The target is CcmA from Dethiobacter alkaliphilus, annotated as an integral membrane protein involved in cell shape determination. The site is a patch of strands and adjoining loops that mixes hydrophobic, polar and charged residues.

Target sequence: MKRKKVIKEDKILTVIGKETMIAGTLKGNSPVRIDGGVEGEVHIDSDIIIGEGAVIQANVKGHNIQVAGRVVGNIEASGKLEMLTTGVVEGDVSVHTLHVADGAMLTGNCSMQRAPERKEVQKKANT

The binder is a nanobody, starting from: QVQLQESGGGLVQAGGSLRLSCAASGNISKPLTIGWYRQAPGKEREFVAAIFGLGATFYADSVKGRFTISRDNAKNTVYLQMNSLKPEDTAVYYCASIRDGYWGQGTQVTVSS

The two are predicted to dock like this:
Amino acid sequence: MKRKKVIKEDKILTVIGKETMIAGTLKGNSPVRIDGGVEGEVHIDSDIIIGEGAVIQANVKGHNIQVAGRVVGNIEASGKLEMLTTGVVEGDVSVHTLHVADGAMLTGNCSMQRAPERKEVQKKANT
Amino acid sequence: QVQLQESGGGLVQAGGSLRLSCAASGNISKPLTIGWYRQAPGKEREFVAAIFGLGATFYADSVKGRFTISRDNAKNTVYLQMNSLKPEDTAVYYCASIRDGYWGQGTQVTVSS
């Protein structure tokens, strides 16, 4: 049995649709899927799926982050960043675990951190 | 206090090209984050293309590969180059300041078969 952990799609509570554009800050603590365009900041204290065709010009912070679209900005994942075949990231990434599929493109510095991370339970943030 | 002025619309045969301009003036957030939208008679307004403040671009599926959005920061102007035009592209085209929520008055594009 392979021990690869991926984002559980059945837990997605918020979907930003393919032709939806947001300029601003996306904040939350529930899993989100983004298929549209976002400019600003994405700060989800949970898992993030960036769908194929999505264009994110923002710094992205989350727990596990899956990228099939394009991110122009820095990524901070407290868990895993998984870049799928179509994924493009232009910026620096700071992650615990990195998986890059054949065909994905990462341009920037990668830092893989083993520093102690606060557990979600320990930090009670409800916003 | 923000004004957006579209120009460059007109009548063109299918397969032709047009370039729309969106000139921004007033107290607008910079660098410009501008979206192009269009509305055909009897239809809802739909997204066409956008350019974000650092230059990333985003297109509706229906126009990918045919339309190109660009920006001249010195002129506070955003352009929409429309190639390989189809009758389905016939609409009033609006530019909008996405961050500030202002709309232009629109420019008519008519593509004849």
């Amino acid at each position: 049995m392979k021990r690869k952990k991926v984002i559980k799609e059945d837990k997605i509570l918020t979907v930003i649709g393919k032709e939806t554009m947001i300029a601003g800050t996306l904040k939350g603590n529930s899993p989100v899927r983004i298929d549209g365009g976002v400019e600003g900041e994405v700060h989800i204290d949970s898992d993030i799926i960036i769908g194929e065709g999505a264009v994110i010009q923002a710094n992205v912070k989350g727990h596990n982050i899956q990228v099939a679209g394009r991110v122009v900005g820095n990524i901070e994942a407290s868990g895993k960043l998984e870049m799928l075949t179509t994924g493009v990231v232009e910026g620096d990434v700071s992650v615990h675990t990195l998986h890059v599929a054949d065909g994905a493109m990462l341009t920037g510095n990668c830092s893989m951190q083993r520093a102690p991370e606060r557990k979600e339970v320990q930090k009670k943030a409800n916003t | 206090q923000v004004q957006l002025q579209e120009s460059g619309g007109g009548l063109v045969q299918a397969g032709g090209s047009l370039r729309l301009s969106c000139a921004a003036s007033g107290n607008i957030s910079k660098p410009l984050t501008i979206g192009w939208y269009r509305q055909a008679p009897g239809k809802e307004r739909e997204f066409v293309a956008a350019i974000f403040g650092l230059g990333a671009t985003f297109y509706a599926d229906s126009v990918k590969g045919r339309f190109t959005i660009s920006r001249d920061n010195a002129k506070n102007t955003v352009y929409l180059q429309m190639n390989s035009l189809k009758p389905e592209d016939t609409a009033v085209y609006y530019c909008a300041s996405i961050r500030d929520g202002y709309w232009g008055q629109g420019t008519q594009v008519t593509v004849s078969s």

Both chains are numbered sequentially, without an antibody numbering scheme. Every structure and binding effect here is a computed prediction, not a measurement. Each mutant is built on and compared with the reference, the best design so far, which is replaced only where stated.

## Mutant 1: A56D

Binder Ala56, in CDR2, rests against target Gln57 and hydrogen-bonds to it through the backbone. A56D is strongly disfavored by the calculation. No reliable pose emerges, perhaps because a carboxylate is costly to bury near target Val55 and Val72.

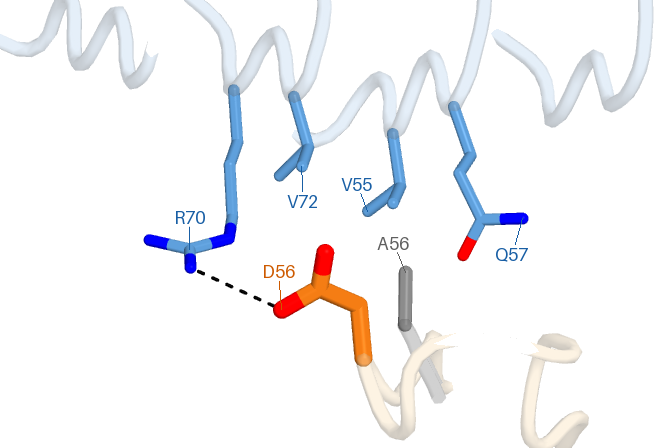
A56D near target Val55, Gln57, Arg70 and Val72, with the old side chain gray, the new one orange and target residues blue. These views use one predicted model apiece and draw its polar contacts as dashes; the text follows the consensus of the predictions, so the two can differ.

## Mutant 2: G55R

G55R replaces a CDR2 glycine that also makes a backbone hydrogen bond to target Gln57. The mutant scores far below the reference. Its placement is uncertain; the turn may depend on glycine's flexibility or small size.

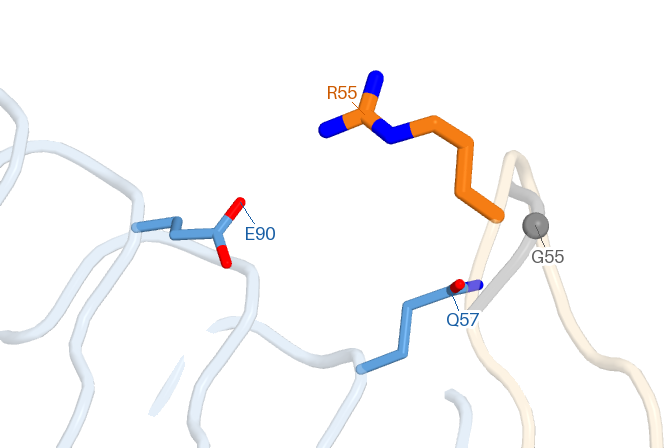
G55R overlaid on the reference pose, with target Gln57 and Glu90.

## Mutant 3: T33H

In CDR1, binder Thr33 lies against target Glu39 and hydrogen-bonds to it. T33H is predicted to diminish binding sharply. No dependable complex is found, so histidine may be a poor geometric substitute for the hydroxyl.

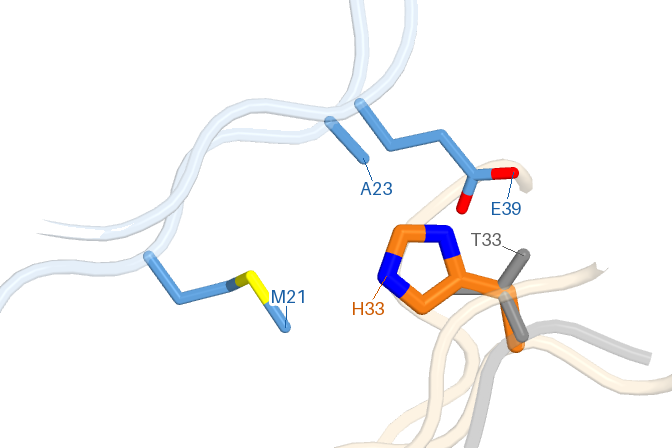
T33H beside target Met21, Ala23 and Glu39.

## Mutant 4: A50F and T57E

A50F and T57E alter CDR2 residues that only graze target Met21 and Val55, respectively. Together they underperform in silico. The pose is unresolved, and either the added bulk or the new charge could be responsible.

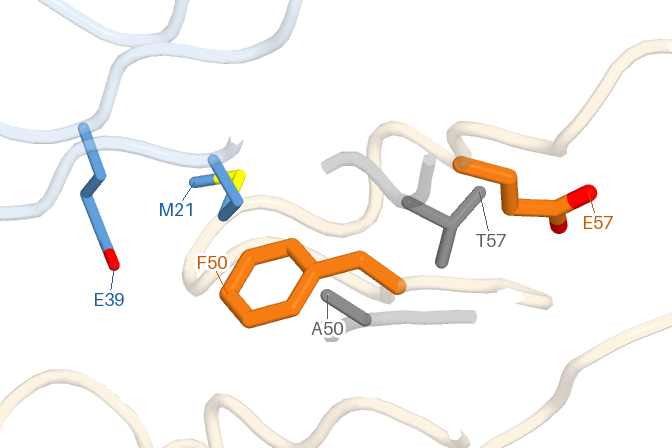
A50F and T57E, shown with target Met21 and Glu39.

## Mutant 5: I98M

Binder Ile98, in CDR3, leans on target Met21. I98M is predicted to be harmless but no improvement, so isoleucine stays. Methionine keeps the contact, suggesting that either hydrophobic shape will do.

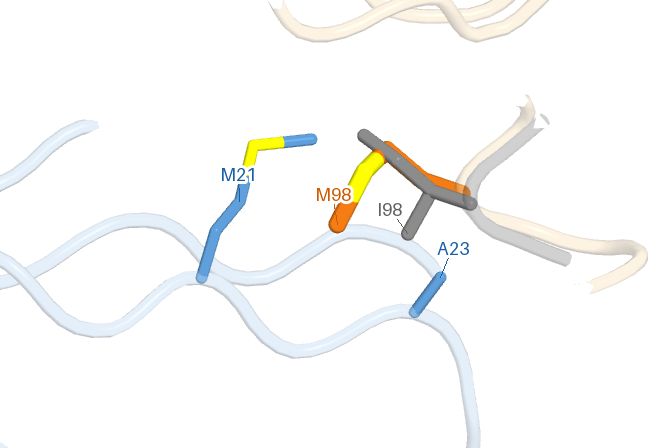
I98M next to target Met21 and Ala23.

## Mutant 6: G53F

G53F adds a ring to binder Gly53, a CDR2 residue whose backbone hydrogen-bonds to target Glu39. The calculation heavily disfavors it. There is no trustworthy pose, and a large nonpolar group probably crowds this polar spot.

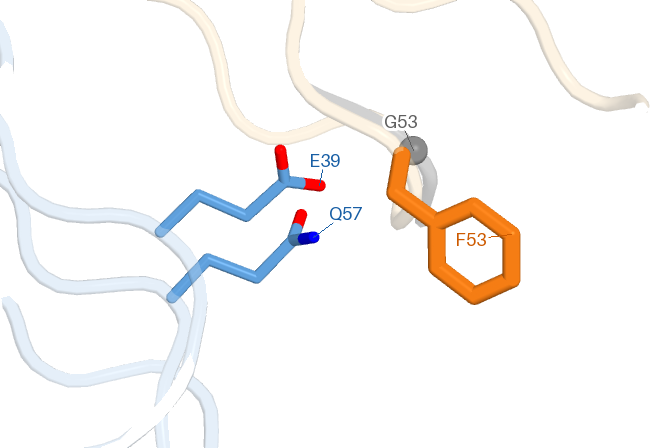
G53F superimposed on the reference pose, with target Glu39 and Gln57.

## Mutant 7: F52I and G53L

Binder Phe52, in CDR2, covers target Met21, Gly37, Val38, Glu39, Val55 and Gln57, while its neighbor Gly53 bonds to Glu39. Combining F52I with G53L is predicted to be very harmful. The binder finds no convincing placement, which could reflect the lost ring, crowding at 53, or both.

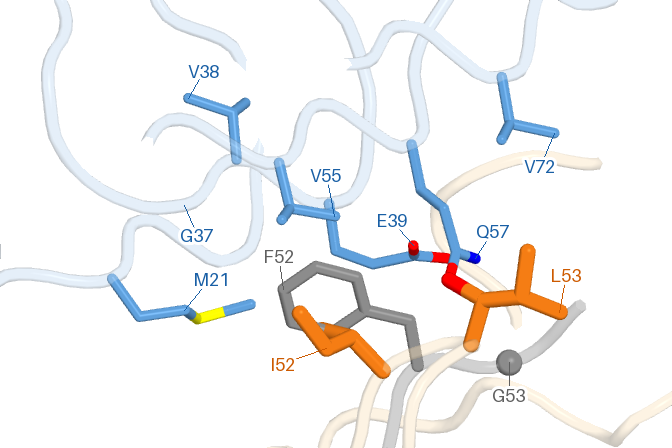
F52I and G53L facing target Met21, Gly37, Val38, Glu39, Val55 and Gln57.

## Mutant 8: G53S and F58R

G53S revisits the backbone partner of target Glu39, and F58R replaces a CDR2 ring lying on target Met21, Gly36, Gly37 and Val55. The pair far outperforms the reference in silico and takes its place.

Binder Ser53 hydrogen-bonds to target Glu39 and Gln57. Binder Arg58 still contacts target Gly36 and Val55, and adds hydrogen bonds to the backbone of target Lys18, Asp35 and Gly53. Arginine suits exposed carbonyls, but this mutant cannot divide the credit between the changes.

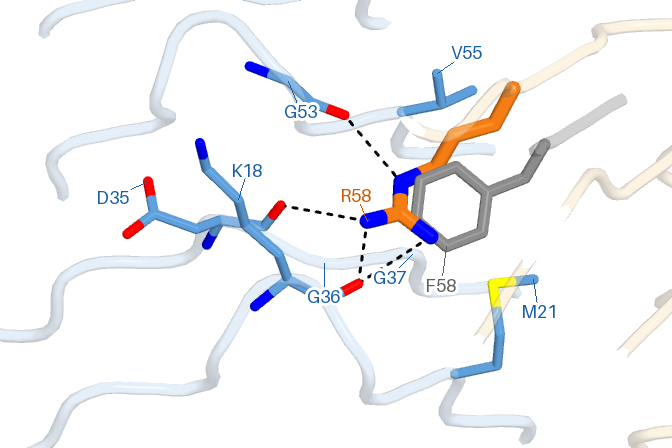
F58R among target Lys18, Met21, Asp35, Gly36, Gly53 and Val55.

## Mutant 9: A56P

In the current reference, binder Ala56 only brushes target Val55, Gln57, Arg70 and Val72. A56P is predicted to boost binding and is carried forward. Proline settles against Arg70 and Val72, likely supplying nonpolar contact that aspartate could not, and it may also stiffen the loop.

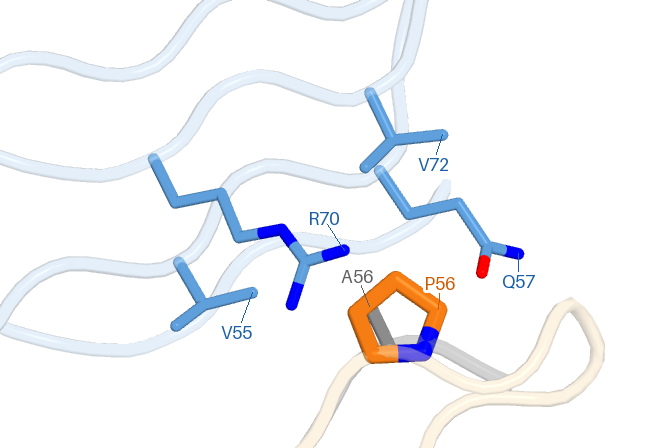
A56P alongside target Val55, Gln57, Arg70 and Val72.

## Mutant 10: R99K

Binder Arg99, in CDR3, now sits against target Ala23, without its starting salt bridge to Glu39. R99K is favored by the calculation and joins the reference. Lysine keeps the Ala23 contact and restores the bridge, while Glu39 also regains packing from binder Thr33 and a backbone hydrogen bond from Ser53. The slimmer side chain may fit this cluster more easily.

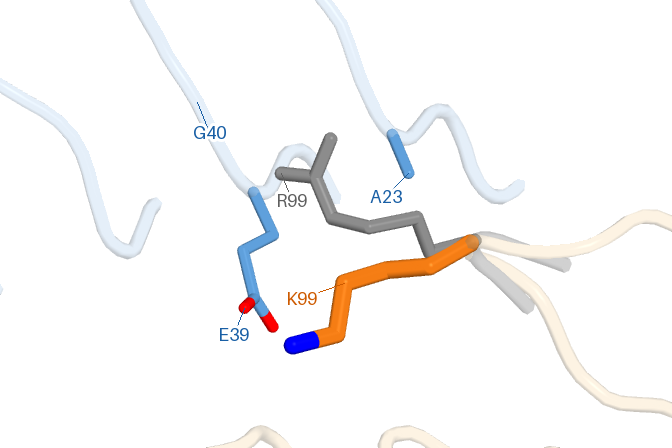
R99K with target Ala23, Glu39 and Gly40.

## Mutant 11: S29N and T33Y

S29N changes a CDR1 residue with no consistent target contact, and T33Y replaces the threonine bonded to target Glu39. The mutant scores about level with the reference and is not kept.

Asn29 likewise makes no steady contact. Tyr33 spreads over target Met21, Ile22, Ala23 and Glu39 and hydrogen-bonds to the Ile22 backbone. However, binder Lys99 loses its salt bridge, which may cancel the gain.

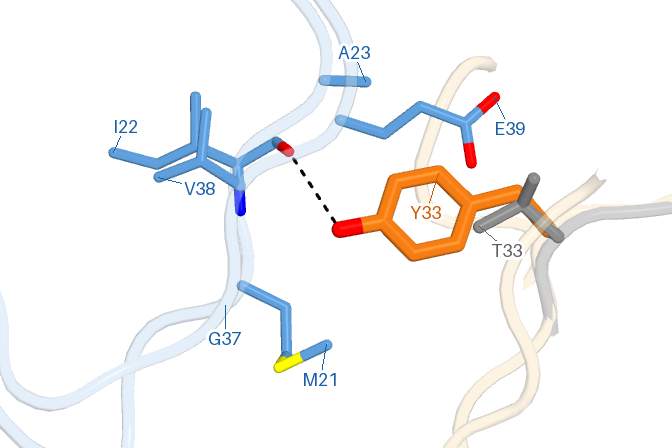
T33Y by target Met21, Ile22, Ala23 and Glu39.

## Mutant 12: T33D and R58V

T33D puts an acid where threonine bonds to target Glu39, and R58V shortens the side chain that reaches the backbone of target Lys18, Asp35 and Gly53. A large drop in binding is predicted. With no credible pose, both charge repulsion and the lost hydrogen bonds remain plausible causes.

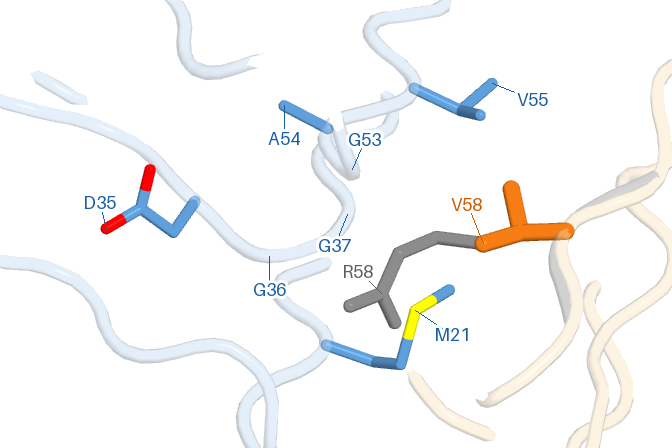
R58V laid over the reference pose, near target Asp35, Gly36, Gly53 and Val55.

## Mutant 13: F52K and S53D

F52K replaces the ring spanning target Met21 to Val55, and S53D the serine bonded to target Glu39 and Gln57. This mutant underperforms badly in silico. Its pose is unreliable; burying a lysine or placing an acid beside Glu39 could each explain that.

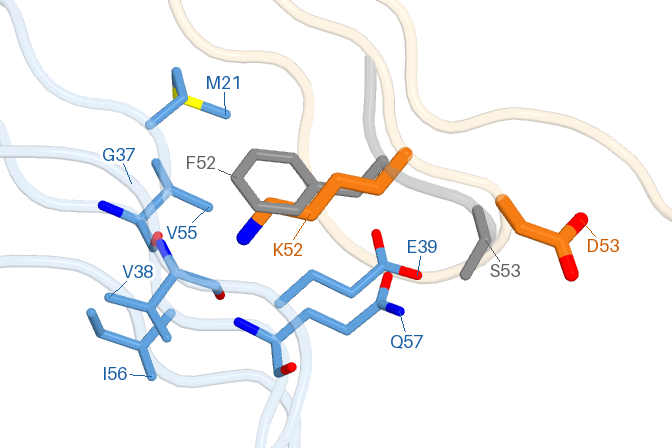
F52K and S53D overlaid on the reference pose, with target Met21, Val38, Glu39, Val55 and Gln57.

## Mutant 14: A50Q and S53V

Binder Ala50 now nestles against target Met21, and Ser53 bonds to Glu39 and Gln57. A50Q with S53V scores far below the reference. Both new residues only skim those partners, and binder Thr33, Phe47 and Arg58 each lose a contact, despite some new packing elsewhere. Valine's lack of a hydroxyl probably contributes, though glutamine may too.

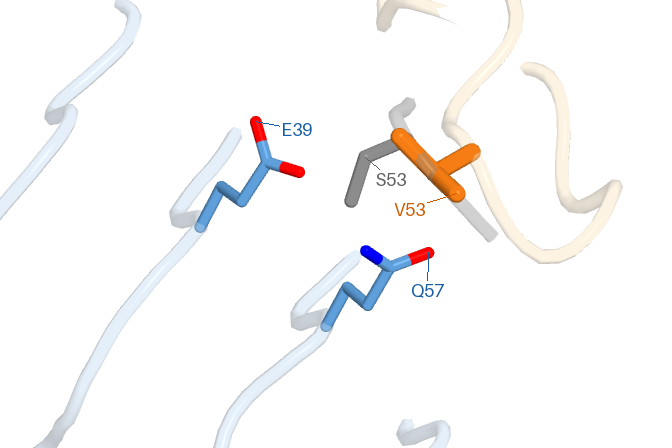
S53V near target Glu39 and Gln57.

## Mutant 15: T33H

T33H returns on the updated reference, where threonine still touches and hydrogen-bonds to target Glu39. It is predicted to be harmful. Histidine preserves both interactions, but binder Ser53 loses its bond to target Gln57. Since tyrosine was accommodated, a disturbed polar network seems likelier than size alone.

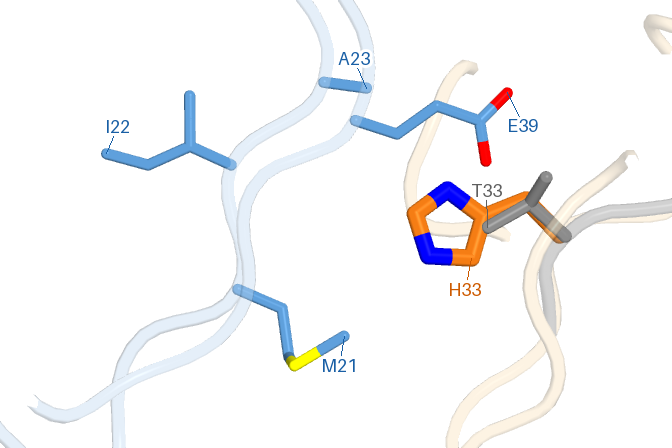
T33H with target Met21, Ile22, Ala23 and Glu39.

## Mutant 16: R58F

R58F restores the original ring in place of the arginine bonded to the target's loop backbone. The calculation disfavors this reversal. Phenylalanine covers target Met21, Gly36, Gly37 and Val55 but cannot make those bonds. Binder Phe47 also loses a backbone bond to target Glu19, Ser53 its backbone bond to Glu39, and Lys99 its salt bridge. Arginine thus appears to help in its own right, possibly by steadying the whole interface.

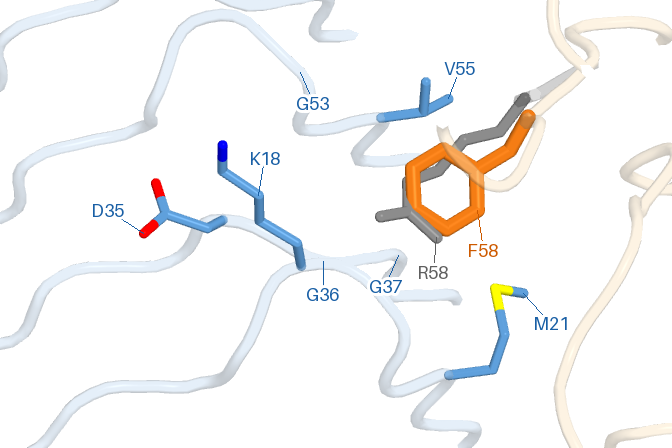
R58F among target Lys18, Met21, Asp35, Gly36, Gly37, Gly53 and Val55.

## Mutant 17: S53N

S53N enlarges the binder residue linking target Glu39 and Gln57 while keeping it polar. It is predicted to diminish binding. Asparagine bonds only to Gln57, and Glu39 also loses its Thr33 packing and Lys99 salt bridge, while binder Glu46 ends up near the like-charged target Glu19. Polarity alone seems insufficient without serine's compactness.

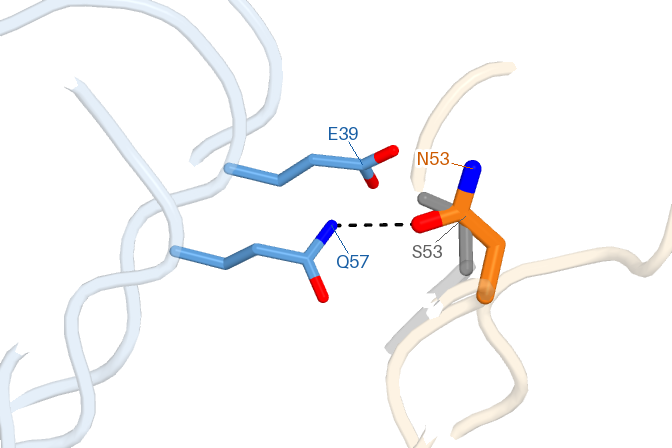
S53N beside target Glu39 and Gln57.

## Mutant 18: R58E

R58E reverses the charge of the residue that bonds to the target's loop backbone and rests on Gly36 and Val55. The mutant is strongly disfavored by the calculation. No stable placement is found; glutamate cannot donate hydrogen bonds to carbonyls and may be repelled by target Asp35.

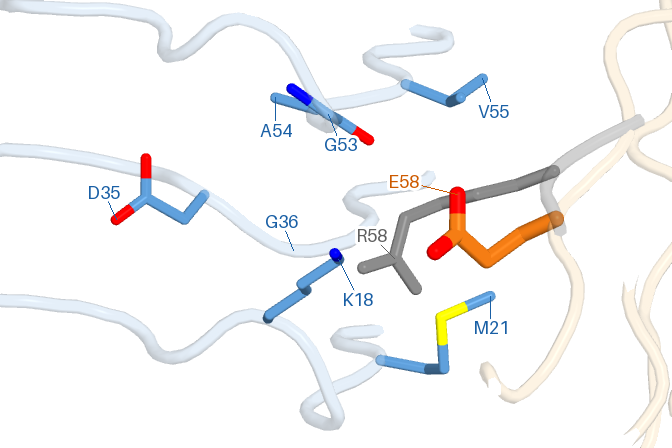
R58E near target Lys18, Asp35, Gly36, Gly53 and Val55.

## What the predictions favor

The best design is mutant 10, carrying G53S, A56P, F58R and R99K. It scores far above the start, with a confidently modelled interface.

Final sequence: QVQLQESGGGLVQAGGSLRLSCAASGNISKPLTIGWYRQAPGKEREFVAAIFSLGPTRYADSVKGRFTISRDNAKNTVYLQMNSLKPEDTAVYYCASIKDGYWGQGTQVTVSS

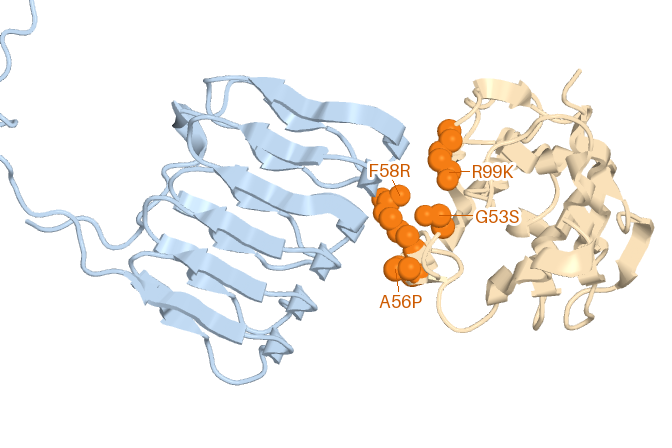
The final complex, with the target pale blue, the binder pale orange and the changed side chains as orange spheres.

Around target Met21, the predictions favor hydrophobic cover from binder framework Phe47, Ala50, Phe52 and isoleucine or methionine at 98. Phe52 makes the broadest contact, although neither it nor Ala50 was changed alone.

At target Glu39 and Gln57, they favor a compact polar network: Thr33, a small hydroxyl at 53, lysine at 99 and the backbone of Leu54. Binder position 55 does better as glycine than arginine, and 56 does best as proline against target Val72. Position 58 favors arginine, a long hydrogen-bond donor that reaches the backbone of target Lys18, Asp35 and Gly53.

The changes to avoid, by these calculations, are acids at 56 or 58, anything larger than serine at 53, and histidine at 33. Extra contact is not expected to help if it costs the interactions around Glu39.